# A nanobody against a bacterial BMC domain protein

The target is a bacterial BMC domain protein, from the family that builds microcompartment shells.

Target sequence: MNEALGMIETKGLVGSIEAADAMVKAANVTLVGKEHVGGGLVTVLVRGDVGAVKAATDAGAAAAQRVGELLSVHVIPRPHTEVETILPKNK

Starting nanobody: QLQLVESGGGLVQAGGSMRLSCAASGSVSEYIDGWHRQAPGKQRELVAAIDDEITYYDDSVKGRFTISRDNTKNTVYLQMNSLKVEDTAVYYCARRVLGPDFRRYWGQGTQVTVSS

The site spans a target helix, bearing Leu13, Val14, Ile17, Glu18, Ala20, Asp21 and Val24, and neighbouring strands, bearing Thr30 to Lys34, His36 and Val44. Below, residues belong to the binder unless assigned to the target. Numbering is sequential, following no antibody scheme.

All structures and outcomes here are computed predictions, untested by experiment. Each candidate is made from and compared with the template, the best design so far.

## CDR3 and the target strand

The first candidate carries E53N+G99Q. Glu53 in CDR2 grazes target His36, while Gly99 in CDR3 hydrogen-bonds to target Leu31, backbone to backbone. This binder is predicted to match the template, which stays. Asn53 has no steady partner. Gln99 bonds to the target's Leu31 backbone and Asn90, without evident net benefit.

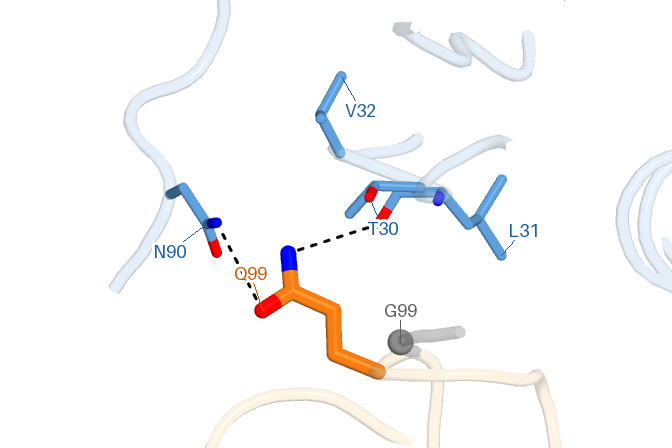
G99Q beside target Thr30, Leu31 and Asn90, with the old side chain gray, the new one orange and target residues blue. Each close-up shows one of several predicted models, with close polar atoms joined by dashes; a bond that most other predictions lack is treated as absent in the text.

L98F replaces a leucine lying against target Leu31, Gly33 and Lys34. Predicted affinity rises, and this candidate becomes the template. Phe98 meets the same residues, and its broad ring probably covers the flat surface at the target glycine better.

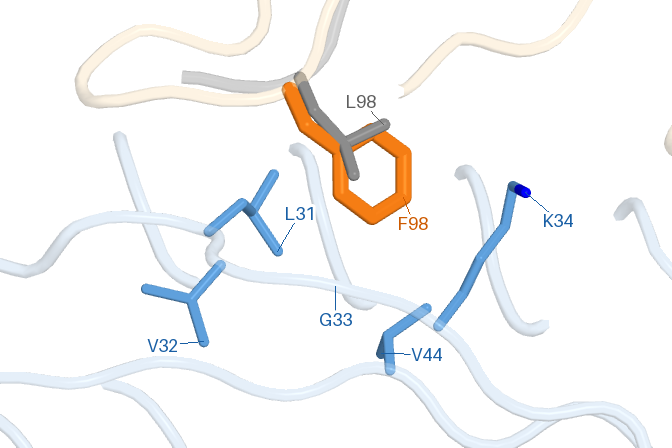
L98F beside target Leu31, Gly33 and Lys34.

## The CDR3 loop and its surroundings

E30D+F102S alters Glu30 in CDR1, salt-bridged to target Lys34, and Phe102, nestled among target Ile17, Ala20, Asp21 and Leu31. Computed affinity decreases sharply. The binder cannot be placed reliably, and the pair leaves open which substitution is responsible.

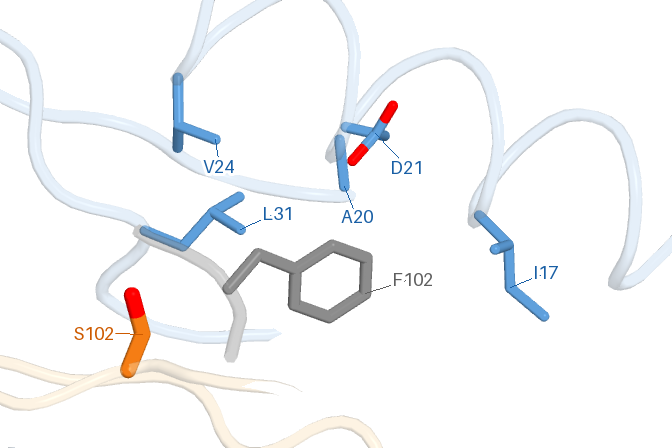
F102S overlaid on the template's pose, near target Ile17, Ala20 and Leu31.

P100F+D101N changes Pro100, which skims target Val24, Val29 and Thr30, and Asp101, which grazes target Val24. The candidate is a far weaker predicted hit, with no dependable binding geometry. Such light contacts do not explain this, though both residues may shape the loop.

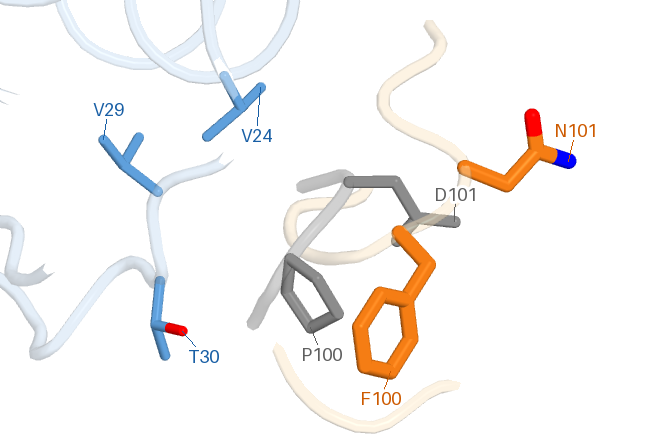
P100F+D101N near target Val24, Val29 and Thr30.

I50L+P100Y changes the same proline along with Ile50, which brushes target Leu13. This binder is expected to underperform the template. Leu50 remains marginal, while Tyr100 rests on target Thr30. Proline's backbone constraint may matter more than that contact, although neither candidate isolates it.

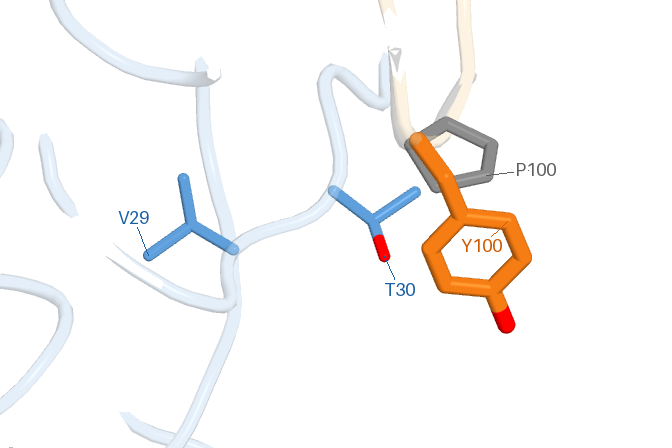
P100Y beside target Val29 and Thr30.

F102S alone exchanges the ring between the target helix and target Leu31 for a small polar group. Modelled affinity sinks far below the template's, and no reliable complex emerges. In this template, serine probably leaves a hydrophobic patch uncovered, which could also account for E30D+F102S.

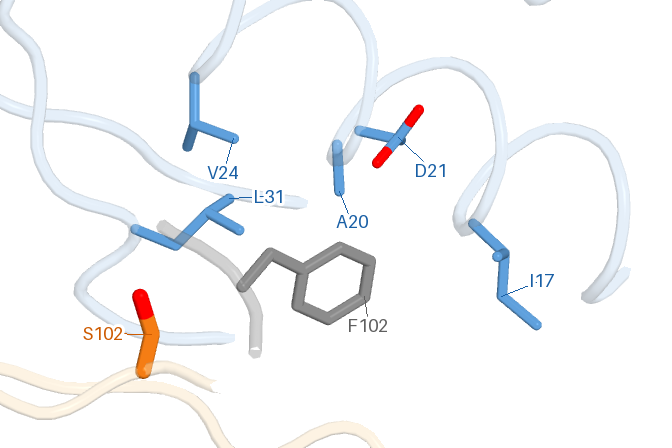
F102S overlaid on the template's pose, near target Ala20, Asp21 and Leu31.

A49I+G99Q enlarges Ala49, just within reach of target Leu13, and Gly99, bonded to target Leu31. Predicted affinity decreases. Ile49 meets target Leu13 and Ile17, and Gln99 bonds to the target Leu31 backbone, but Ile32 and Asp52 lose contacts. Since the earlier G99Q pair is tolerated, crowding by Ile49 is a plausible but unproven cause.

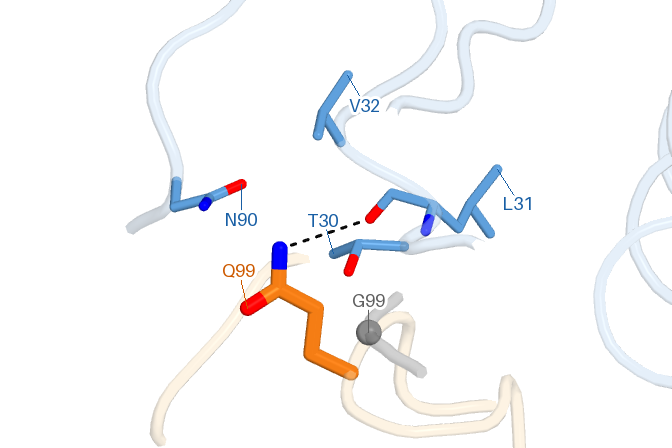
G99Q beside target Thr30, Leu31 and Val32.

E30Q+F98T alters the Glu30 salt bridge to target Lys34 and the ring covering target Leu31, Gly33 and Lys34. The candidate is a much weaker computed hit, with no trustworthy placement. Losing the charge, the ring or both may loosen the hold on the strand.

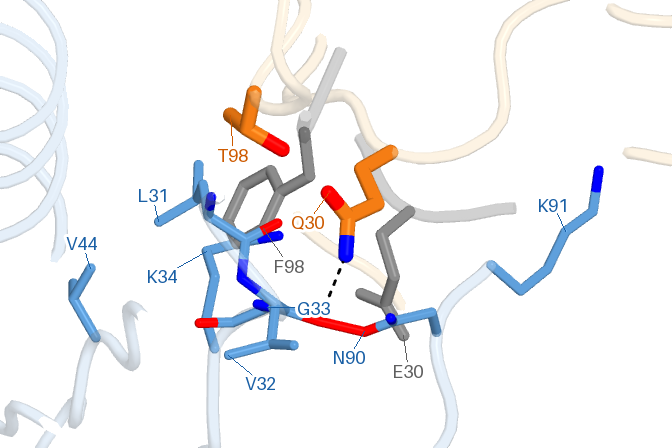
E30Q+F98T near target Leu31, Gly33 and Lys34.

## The face of the target helix

R96L+F102S replaces Arg96, salt-bridged to target Asp21, and Phe102, seated on target Ile17, Ala20, Asp21 and Leu31. This binder is predicted to outbind the template by a wide margin, and both substitutions join L98F in the new template.

Leu96 now covers target Ile17, Ala20 and Leu31. Ser102 lies against target Thr30 and Leu31, hydrogen-bonding to the latter's backbone. Arg104 also gains a salt bridge to target Glu18, and framework Leu46 reaches target Val14. Leucine apparently takes over the ring's hydrophobic role, so a serine that is costly alongside Arg96 can engage the strand.

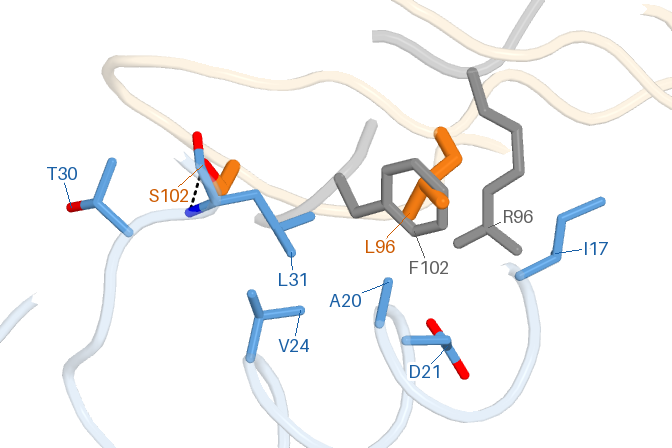
R96L+F102S among target Ile17, Ala20, Asp21, Thr30 and Leu31.

I32W enlarges a CDR1 residue touching target Leu13, Ile17 and Lys34. Expected affinity stays about level, so the template keeps isoleucine. Trp32 retains those partners and adds target Ser16, Val42 and Val44, while Ser102 slips off target Thr30. The gains may be offset by the cost of accommodating the ring.

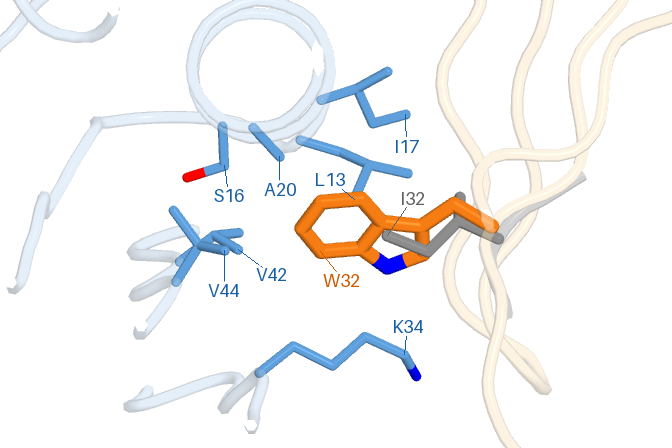
I32W among target Leu13, Ile17, Lys34, Val42 and Val44.

Y31R+Y56V replaces Tyr31, which brushes target Lys34, and Tyr56, which leans on target Leu13. Computed affinity is maintained, and the template stands. Arg31 stays peripheral and Val56 touches target Leu13 and Val14, suggesting that neither ring is essential.

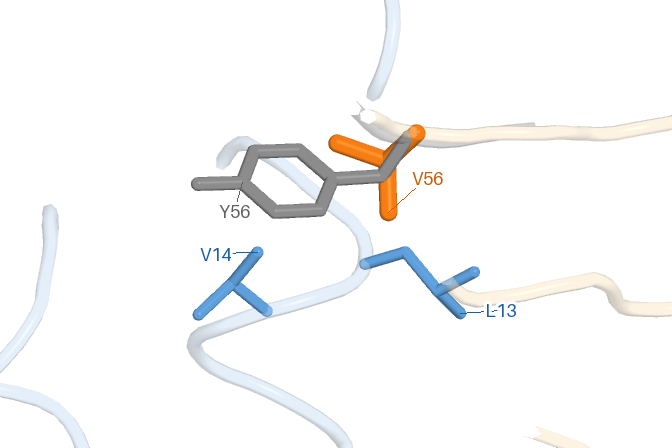
Y56V beside target Leu13 and Val14.

## Along the strand, from target Thr30 to His36

I54T+F98L changes Ile54, which rests on target His36, and Phe98, over target Leu31, Gly33 and Lys34. The candidate is a weaker predicted hit. Thr54 touches target Leu13 and His36, and Leu98 keeps the ring's partners, but Leu96 loses target Ile17. The result fits the earlier preference for phenylalanine, though Thr54 may contribute.

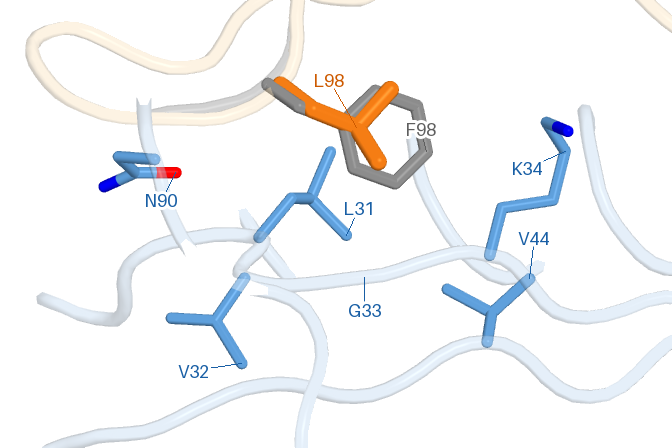
F98L beside target Leu31, Gly33 and Lys34.

S102Q lengthens the serine lying against target Thr30 and Leu31. This binder is modelled to underperform the template. Gln102 reaches target Val24 and bonds to the backbones of target Val29 and Leu31, yet Leu96 loses target Ala20 and Leu31. The longer side chain probably gains its polar contacts at the expense of hydrophobic packing.

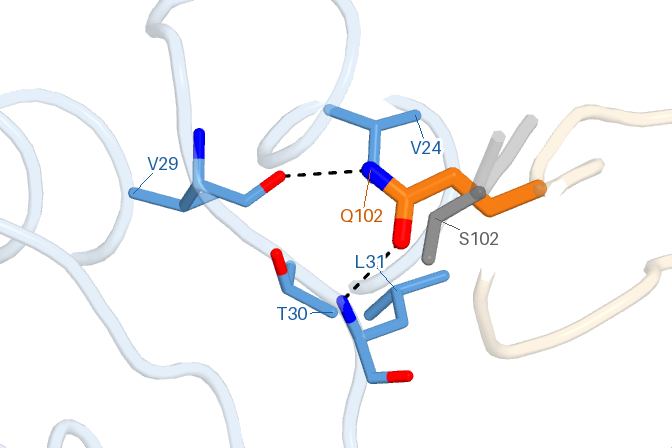
S102Q beside target Val24, Val29, Thr30 and Leu31.

I54H replaces the isoleucine on target His36. Predicted affinity falls below the template's. His54 touches and hydrogen-bonds to that histidine, while Glu30 stops packing against target Lys34. The new bond may not repay the cost of stripping water from a polar ring.

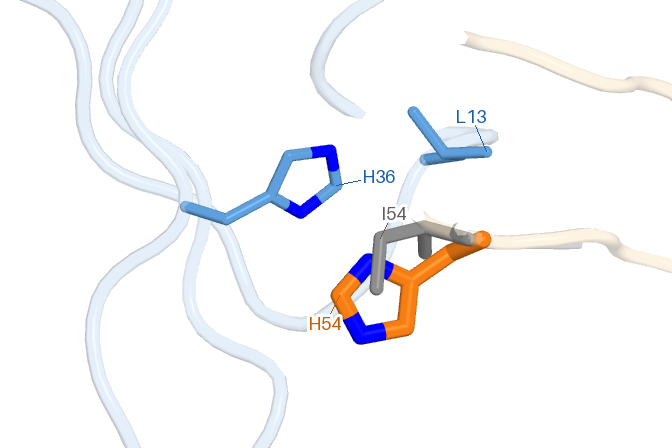
I54H beside target Leu13 and His36.

F98V+R103Y changes the ring on the target strand and Arg103, which grazes target Val24. Computed affinity decreases steeply. Val98 still touches target Leu31 through Lys34, Tyr103 stays peripheral, and Ser102 loses target Thr30. A short, branched side chain probably replaces the ring poorly, although its effect is not isolated.

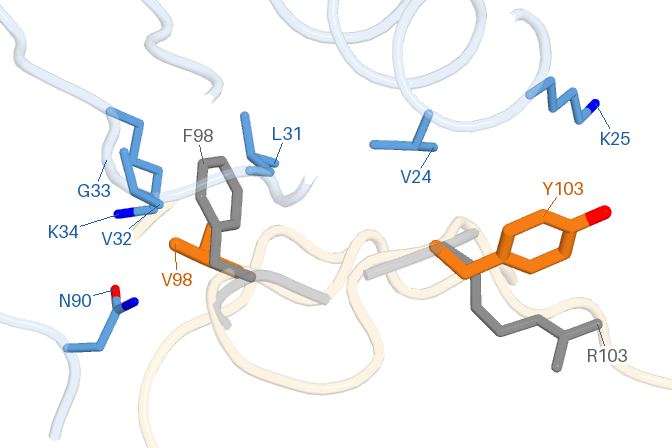
F98V+R103Y near target Val24, Lys25, Leu31, Gly33 and Lys34.

I54V shortens the side chain resting on target His36. The candidate is a comparable predicted hit, and the template is unchanged. Valine keeps the contact, suggesting that a small aliphatic group suffices.

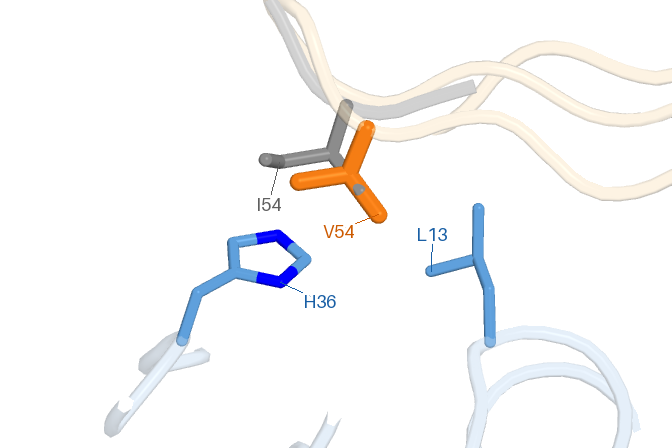
I54V beside target Leu13 and His36.

## The charged rim

E30D+R104T alters Glu30, which lies along target Lys34 and pairs with its charge, and Arg104, salt-bridged to target Glu18 and Asp21. This binder is predicted to underperform the template. Asp30 keeps the salt bridge without the packing, and Thr104 offers only a hydrogen bond to target Asp21. Lost charge pairing on the helix is a likely cause, though both substitutions may matter.

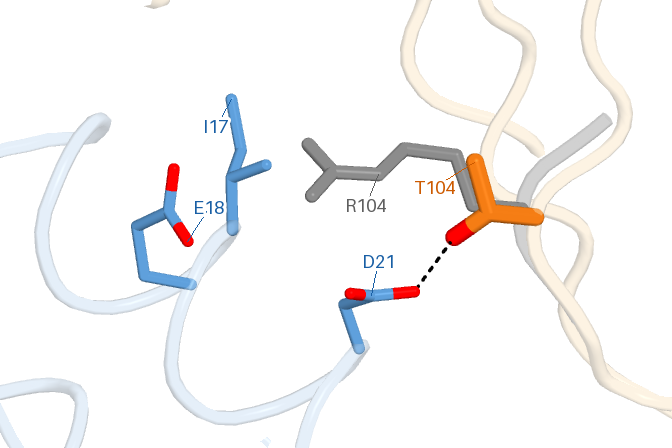
R104T beside target Ile17, Glu18 and Asp21.

## The whole interface

The best design in the series carries R96L+L98F+F102S. Its interface is confidently modelled, and it is predicted to bind far better than the starting nanobody.

Final sequence: QLQLVESGGGLVQAGGSMRLSCAASGSVSEYIDGWHRQAPGKQRELVAAIDDEITYYDDSVKGRFTISRDNTKNTVYLQMNSLKVEDTAVYYCARLVFGPDSRRYWGQGTQVTVSS

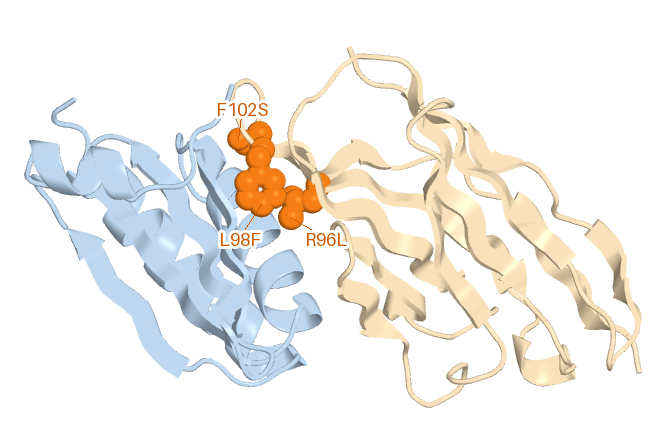
The final complex, with the target pale blue, the binder pale orange and side chains that differ from the start as orange spheres.

The predictions favor a binder whose CDR3 covers both helix and strand. Position 98 prefers phenylalanine over the smaller residues tried. The patch formed by target Ile17, Ala20 and Leu31 needs a hydrophobic partner, best supplied here by Leu96 with a small Ser102, which joins Gly99 in bonding to the target Leu31 backbone. Position 54 suits isoleucine or valine, and position 32 accepts isoleucine or tryptophan. Around this core, the favored design sets Glu30 and Asp51 against target Lys34, and Arg104 against target Glu18 and Asp21.

The predictions disfavor removing Phe102 without a hydrophobic replacement, glutamine at 102 and histidine at 54. Less certainly, they argue against aromatic replacements for Pro100 and added bulk at 49. On this surface, extra contacts alone do not ensure stronger predicted binding, particularly when they disturb existing packing.